Student: What surface does this minibinder cover? Its target is a DUF732 domain-containing protein from Mycobacterium.

Target: MFHFVTTIKGAAIALAVSGIAATALGNTASAHADESTYLSLVHSRDIAAPDPTLISLGYQVCADARAHTPKDNTVQTIDQQAQISDPIEAMFVYNAALINLCPGVQPGP

Starting binder: SLAEMLARVVREVQKIKDDDEKKEKFREFFRKHKSEEDLLSVVREAKPPLPGTKLALILLEAYMEVMEQ

A model of the two together, with the target as the first chain:
Amino acid sequence: MFHFVTTIKGAAIALAVSGIAATALGNTASAHADESTYLSLVHSRDIAAPDPTLISLGYQVCADARAHTPKDNTVQTIDQQAQISDPIEAMFVYNAALINLCPGVQPGP
Amino acid sequence: SLAEMLARVVREVQKIKDDDEKKEKFREFFRKHKSEEDLLSVVREAKPPLPGTKLALILLEAYMEVMEQ
């Protein structure tokens, strides 16, 4: 994650002079992804994938679920890309992502 | 509401010392109310600031053991 600047307000990156900062960035806030809790849960399972990979997979869970991709297909992707040998751990990542990263999104069929 | 019931269970399990007993309390709740969609939303809504990652982990493990088995 390149922009340590983005960590200023989670969603608020207002850096640029006002000219640019006149953008409505800070208005996209709220009850959204909790990447910190998601990563904490996954780390407690001792899953070795790097944090950027885990975050990318978490949002892939969200996108797949919105697209009604079967849950098992997404779990398989997690298994392969996070190099998880136990499919229960991949399922853990799936559920942790739905709970923490995409409120309101229903799991895949 | 189920979210209020789960929040009460969360408060009760915080008084329990044994993590396996905490997990069993959560499993009892999920078994009793095993209606798919409601439970995921219930966990999201009842997900108060859990005191530390450990209780959140126990809750999610119990959910998976009941709902993903």
């Amino acid at each position: 994650m390149f922009h340590f600047v983005t960590t200023i307000k989670g969603a608020a990156i207002a850096l640029a002079v006002s000219g640019i900062a006149a953008t409505a960035l800070g208005n996209t806030a709220s009850a959204h992804a909790d990447e910190s809790t998601y990563l904490s849960l996954v780390h407690s399972r001792d899953i070795a994938a790097p944090d950027p990979t885990l975050i990318s997979l978490g949002y892939q869970v969200c996108a797949d679920a919105r697209a009604h991709t079967p849950k098992d297909n997404t779990v398989q992707t997690i298994d392969q890309q996070a190099q998880i040998s136990d499919p229960i751990e991949a399922m853990f990542v799936y559920n942790a992502a739905l709970i923490n990263l995409c409120p309101g999104v229903q799991p895949g069929p | 509401s189920l979210a209020e019931m789960l929040a009460r269970v969360v408060r009760e399990v915080q008084k329990i010392k044994d993590d396996d007993e905490k997990k069993e309390k959560f499993r009892e709740f999920f078994r009793k109310h095993k209606s798919e969609e409601d439970l995921l939303s219930v966990v999201r809504e009842a997900k108060p600031p859990l005191p530390g990652t450990k209780l959140a982990l126990i809750l999610l493990e119990a959910y998976m053991e009941v709902m993903e088995q």

Tutor: It covers a largely helical face, where the target's hydrophobic Leu41, Met91, Phe92, Ala96 and Ile99 lie alongside the positively charged Arg45 and Lys71. The binder meets it mainly with its third and fourth helices. All structures and binding effects here, however believable, are computed rather than measured. Each step is compared with the reference, the best design so far.

Student: The first mutation is P51K. The binder's Pro51 sits in a loop, with no lasting target contact. What happens?

Tutor: The variant is a poorer predicted binder, so the starting design remains the reference. It cannot be placed reliably on the target. Proline restricts the backbone, and losing it may loosen the loop in this sequence.

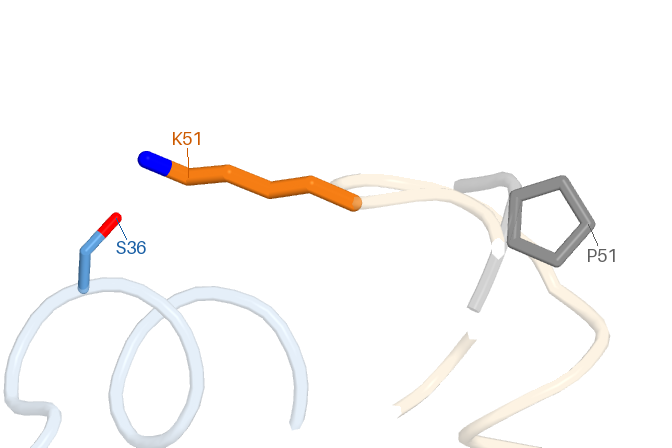
P51K is shown near target Ser36, with the old side chain gray, the new one orange and target residues blue. In every panel, a dashed line is a polar contact in that particular model; only those that persist from model to model count as bonds in the text.

Student: What about L60V, in the fourth helix? Leu60 rests against the target's Phe92 and Ala96.

Tutor: That gives a poorer predicted binder, and leucine stays. The binding geometry is uncertain, but valine is shorter and less suited to a helix, so it probably fills this hydrophobic spot less well.

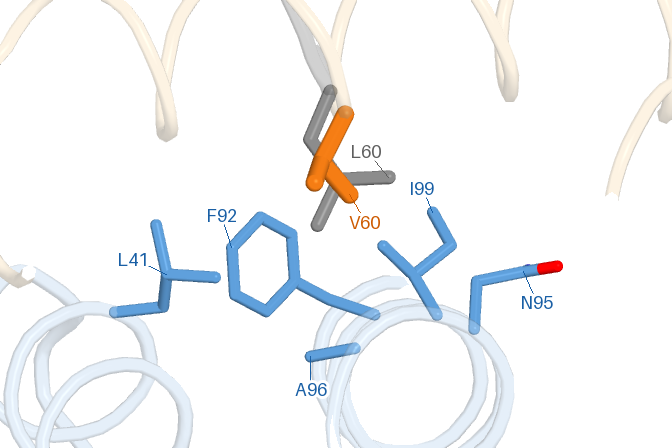
L60V is shown with target Leu41, Phe92, Asn95, Ala96 and Ile99.

Student: Next is D38G+L57P. Asp38, in a loop, has no regular partner on the target, while Leu57, in the fourth helix, touches target Phe92.

Tutor: Together they make a better predicted binder, which becomes the reference. Gly38 has no regular partner either, and Pro57 lies against target Leu41 and Ser44. The binder's Leu40 and Val43 lose contact with target Ile99, and Leu40 also leaves target Leu98. Proline may reseat the start of the helix, or glycine may relax the loop, but neither mutation can be credited alone.

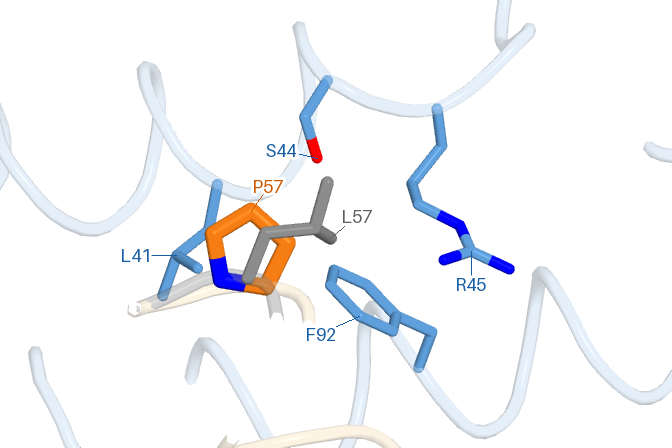
L57P is shown with target Leu41, Ser44, Arg45 and Phe92.

Student: And E68S? At the end of the fourth helix, Glu68 forms a salt bridge with target Lys71, hydrogen-bonds to Asn95 and touches Met91.

Tutor: The result is a poorer predicted binder, and it is set aside. No dependable arrangement emerges. Serine is short and neutral, so it presumably cannot replace the charge pairing.

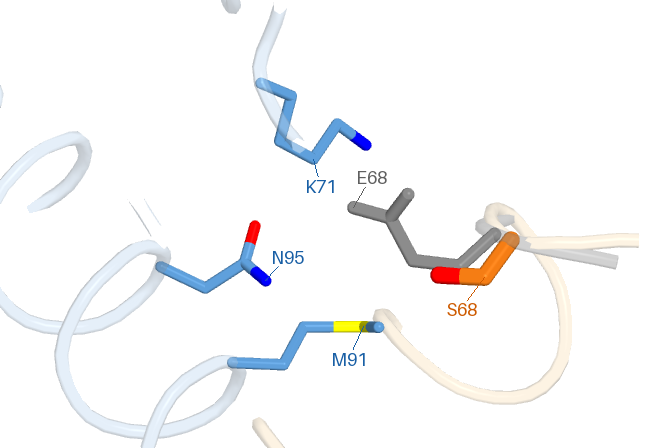
E68S appears beside target Lys71, Met91 and Asn95.

Student: E61P changes the middle of that helix, where Glu61 forms a salt bridge with target Arg45 and leans on Phe92. How does it fare?

Tutor: It is a far poorer predicted binder, with no clear placement, so Glu61 stays. Proline removes the charge and cannot donate a backbone hydrogen bond, which likely disrupts a helix more here than near its start.

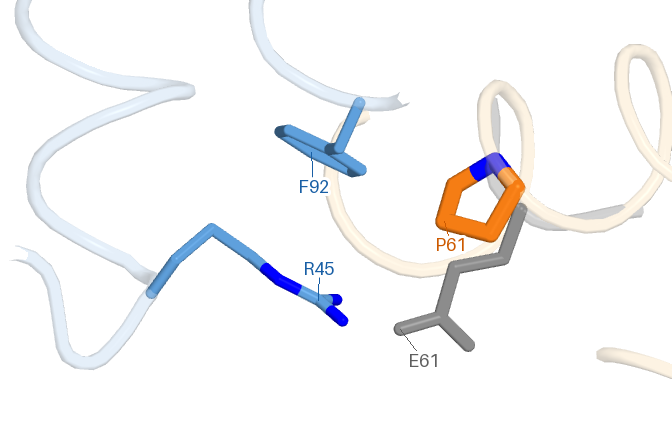
E61P appears beside target Arg45 and Phe92.

Student: What does K47R do? Lys47, in the third helix, touches and hydrogen-bonds to target Asn100.

Tutor: It yields a poorer predicted binder and is dropped. The complex is uncertain. Since the charge is unchanged, arginine's broader tip may be what fits badly.

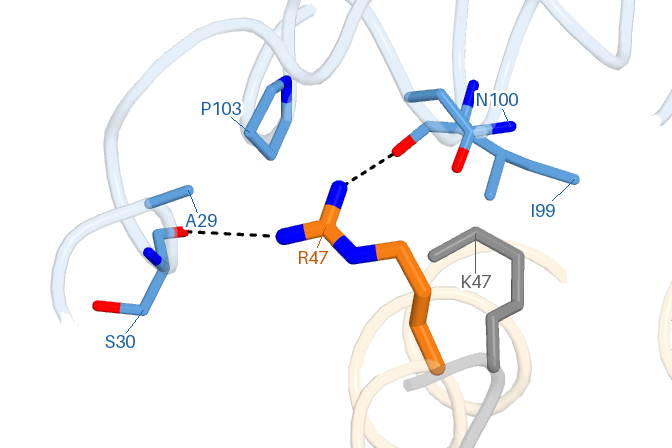
K47R is drawn with target Ala29, Ser30, Ile99, Asn100 and Pro103.

Student: How about E68R, replacing the glutamate that meets target Lys71, Met91 and Asn95?

Tutor: A far poorer predicted binder results, and the reference holds. Its contacts cannot be trusted, but a positive charge facing target Lys71 would turn attraction into repulsion. That could explain why arginine costs more than serine.

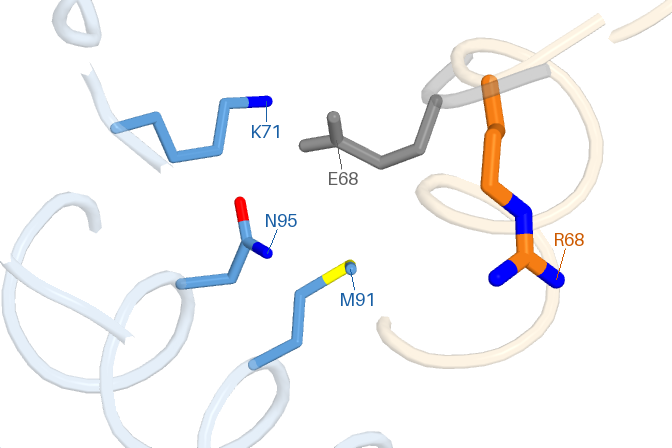
E68R is drawn with target Lys71, Met91 and Asn95.

Student: Then A56K, early in the fourth helix. Ala56 only grazes target Leu41.

Tutor: This is a far poorer predicted binder, so alanine remains. The variant finds no convincing position. There may be too little room for a long, charged side chain beside that hydrophobic leucine.

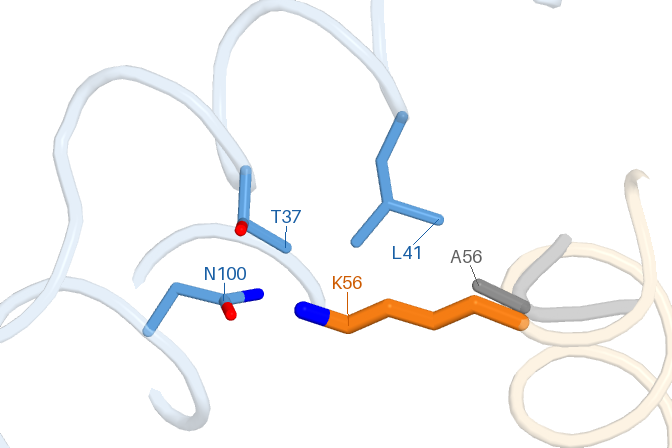
A56K is shown with target Thr37, Leu41 and Asn100.

Student: What of L60G? In the current reference, Leu60 lies against target Phe92, Asn95 and Ala96.

Tutor: Glycine makes a far poorer predicted binder and is not kept. The placement is unresolved. Removing the side chain probably leaves a hollow in the interface and weakens the helix, a harsher change than valine.

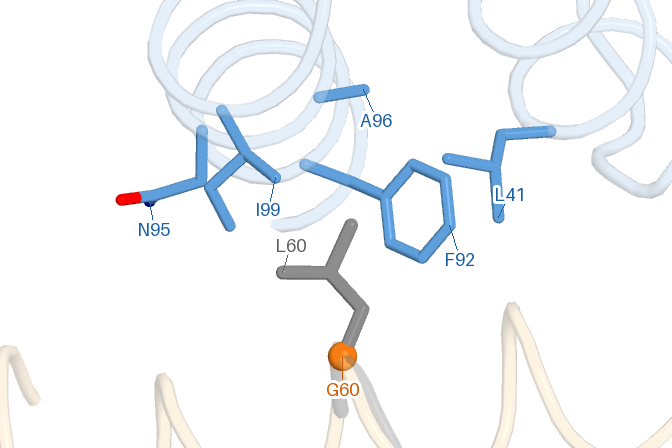
L60G appears among target Leu41, Phe92, Asn95, Ala96 and Ile99.

Student: Now P51K comes on top of D38G+L57P. Pro51 still has no lasting contact with the target.

Tutor: Here it gives a better predicted binder and joins the reference. Lys51 hydrogen-bonds to target Ser36. The same mutation hurt the starting design, so its effect depends on the background. Perhaps the earlier pair positions the loop so that lysine can reach a partner.

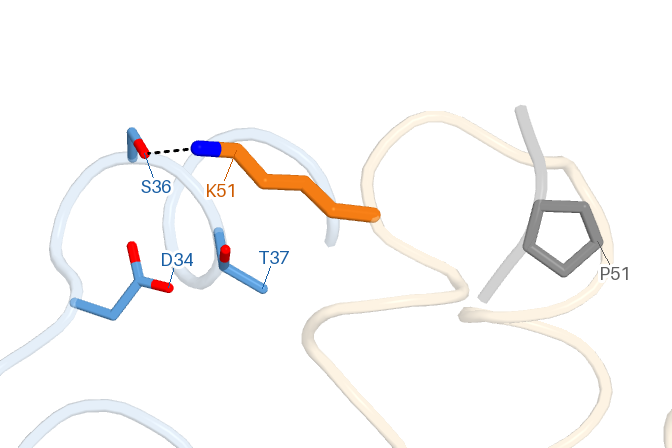
P51K is shown with target Asp34, Ser36 and Thr37.

Student: And L60R? Leu60 now touches target Leu41, Phe92 and Ala96.

Tutor: That variant is a far poorer predicted binder, and Leu60 stays. There is no reliable picture of the complex, but burying a charge among those nonpolar side chains is likely to be costly.

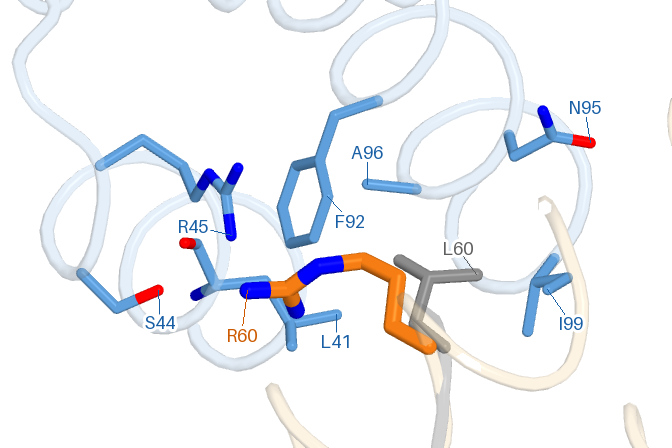
L60R is drawn with target Leu41, Ser44, Arg45, Phe92, Asn95, Ala96 and Ile99.

Student: Q69E alters the binder's C-terminal residue, which holds no steady contact with the target. What follows?

Tutor: It produces a far poorer predicted binder, so glutamine is retained. The variant has no well-defined position on the target, and the contacts do not explain the loss.

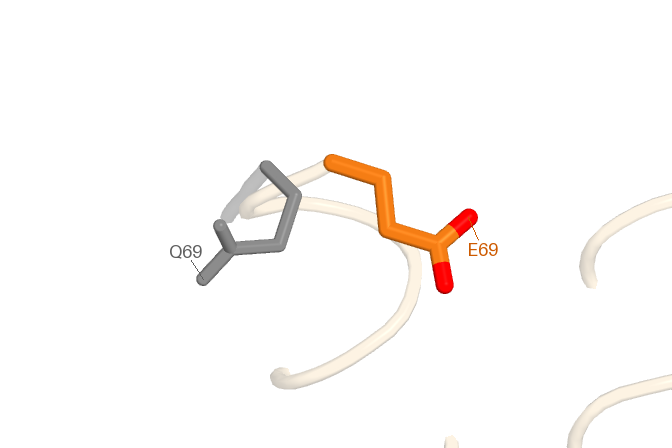
Q69E is shown with no target residue close enough to draw.

Student: What about K47L? In this reference, Lys47 only brushes target Leu41, Ile99 and Asn100.

Tutor: Leucine makes a far better predicted binder, the new reference. Leu47 itself just skims those residues and target Thr37. Elsewhere, binder Leu40 regains target Ile99, and the backbone of binder Gly52 hydrogen-bonds to target Ser40, while binder Arg44 loses its hydrogen bonds to the backbone of target Leu98 and Cys102. A compact, uncharged side chain may suit this partly hydrophobic spot and let the neighboring interface settle.

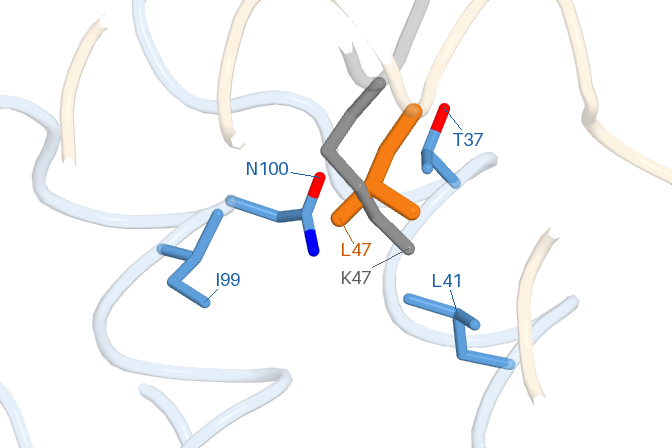
K47L appears with target Thr37, Leu41, Ile99 and Asn100.

Student: Next comes E68L. Glu68 still pairs with target Lys71 and hydrogen-bonds to Asn95.

Tutor: The design becomes a far poorer predicted binder, so glutamate stays. Leu68 makes only glancing contact with those two residues. It can form neither a salt bridge nor a side-chain hydrogen bond, which is the likely cause.

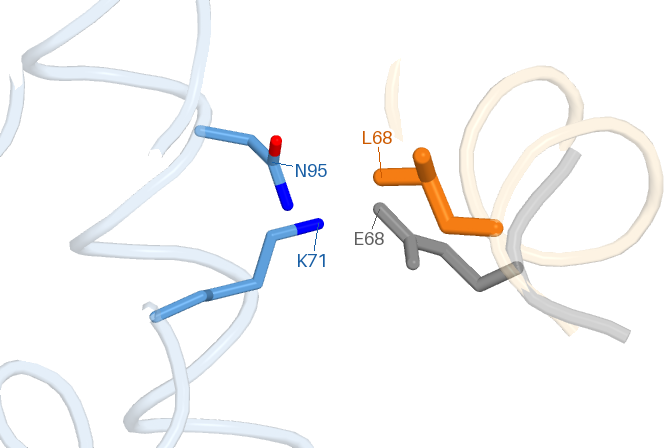
E68L appears with target Lys71 and Asn95.

Student: How does K51Y fare? Lys51 hydrogen-bonds to target Ser36 and also lies along Thr37 and Ser40.

Tutor: It is a far poorer predicted binder and is discarded. Its placement is doubtful. A rigid aromatic ring may be unable to follow this polar surface as flexible lysine does.

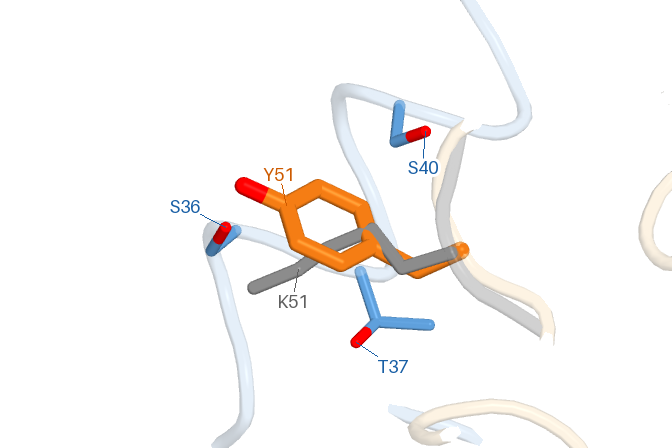
K51Y is drawn beside target Ser36, Thr37 and Ser40.

Student: And L60W, with Leu60 now contacting target Leu41, Phe92, Asn95 and Ala96?

Tutor: Tryptophan gives a far poorer predicted binder, leaving the reference as it is. No trustworthy arrangement appears. The double ring is probably too bulky for the space.

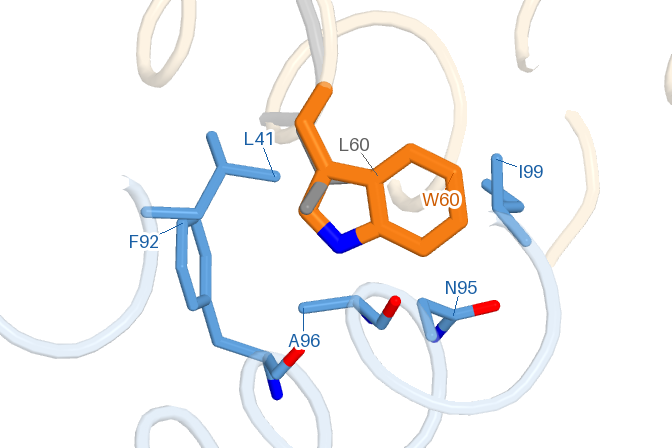
L60W is shown among target Leu41, Phe92, Asn95, Ala96 and Ile99.

Student: L60F replaces that same leucine, with the same target neighbors. What happens?

Tutor: This too is a far poorer predicted binder, and leucine is kept. Phe60 touches those neighbors and adds target Ile99, but the binder shifts. Its Leu47 gains contact with target Leu41, while its Met64 loses target Met91. The ring seems to force a different seating, so touching more residues need not mean fitting better.

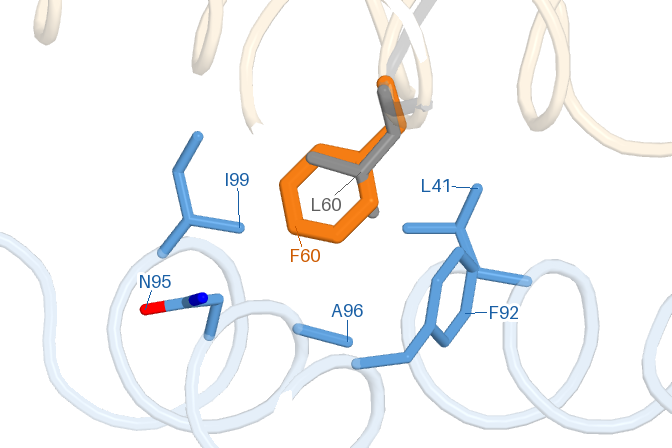
L60F is shown among target Leu41, Phe92, Asn95, Ala96 and Ile99.

Student: What does P48A do? Pro48, at the end of the third helix, lightly touches target Asp34 and Thr37.

Tutor: It makes a better predicted binder and is carried forward. Ala48 touches the same pair just as lightly. Binder Leu47 now rests on target Leu41, while binder Leu60 loses target Asn95. Alanine may let the helix end more regularly and so help position its neighbor.

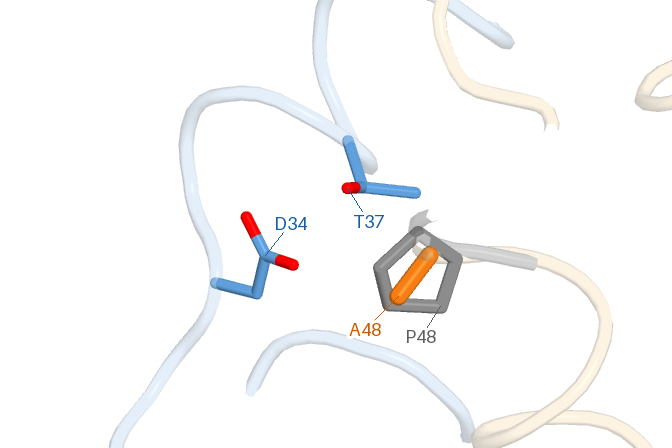
P48A is drawn beside target Asp34 and Thr37.

Student: And L47M, changing the leucine that rests on target Leu41?

Tutor: With methionine it is a poorer predicted binder, so Leu47 stays. Met47 lies against target Ile99 instead. Binder Arg44 regains its hydrogen bonds to the backbone of target Leu98 and Cys102 and touches Gly104, but loses its bond to the backbone of target His32. Binder Lys51 and Gly52 both lose target Ser40. This partly reverses the changes seen with K47L, suggesting that leucine's branched shape helps seat the loop.

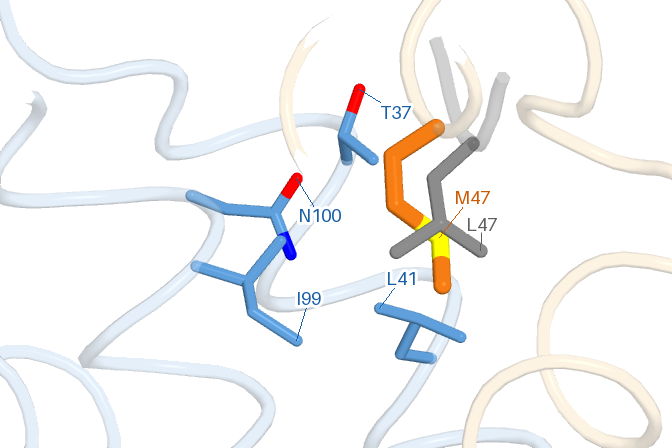
L47M is drawn with target Thr37, Leu41, Ile99 and Asn100.

Student: Which design is best overall?

Tutor: The one carrying D38G+K47L+P48A+P51K+L57P. It is a far better predicted binder than the starting design, and its interface is modelled with confidence.

Final binder: SLAEMLARVVREVQKIKDDDEKKEKFREFFRKHKSEEGLLSVVREALAPLKGTKLAPILLEAYMEVMEQ

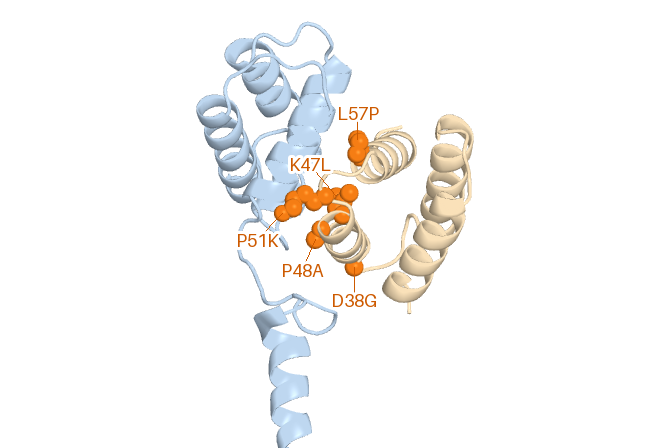
The whole final complex is shown with the target pale blue, the binder pale orange and the side chains that differ from the start as orange spheres.

Student: So what does this target want from a binder?

Tutor: The predictions favor a closely fitted hydrophobic center. Binder Leu60 sits on target Leu41, Phe92 and Ala96, and the smaller, aromatic and charged replacements tried all do worse. At binder position 47, also against target Leu41, leucine is preferred to lysine, arginine or methionine. In support, binder Leu40 and Val43 cover target Ile99, binder Met64 covers target Met91, Phe92 and Asn95, and binder Pro57 meets target Ser44 and Phe92, though no step tests these individually.

Around that center, they favor matched polar partners: binder Glu61 and Glu68 opposite target Arg45 and Lys71, and binder Lys51 and the Gly52 backbone hydrogen-bonding to target Ser36 and Ser40. That lysine helps only once D38G+L57P is present. On the binder, the predictions also favor alanine at 48 and 56, and argue against proline at 61, tyrosine at 51, glutamate at 69, or giving up the negative charge at 68.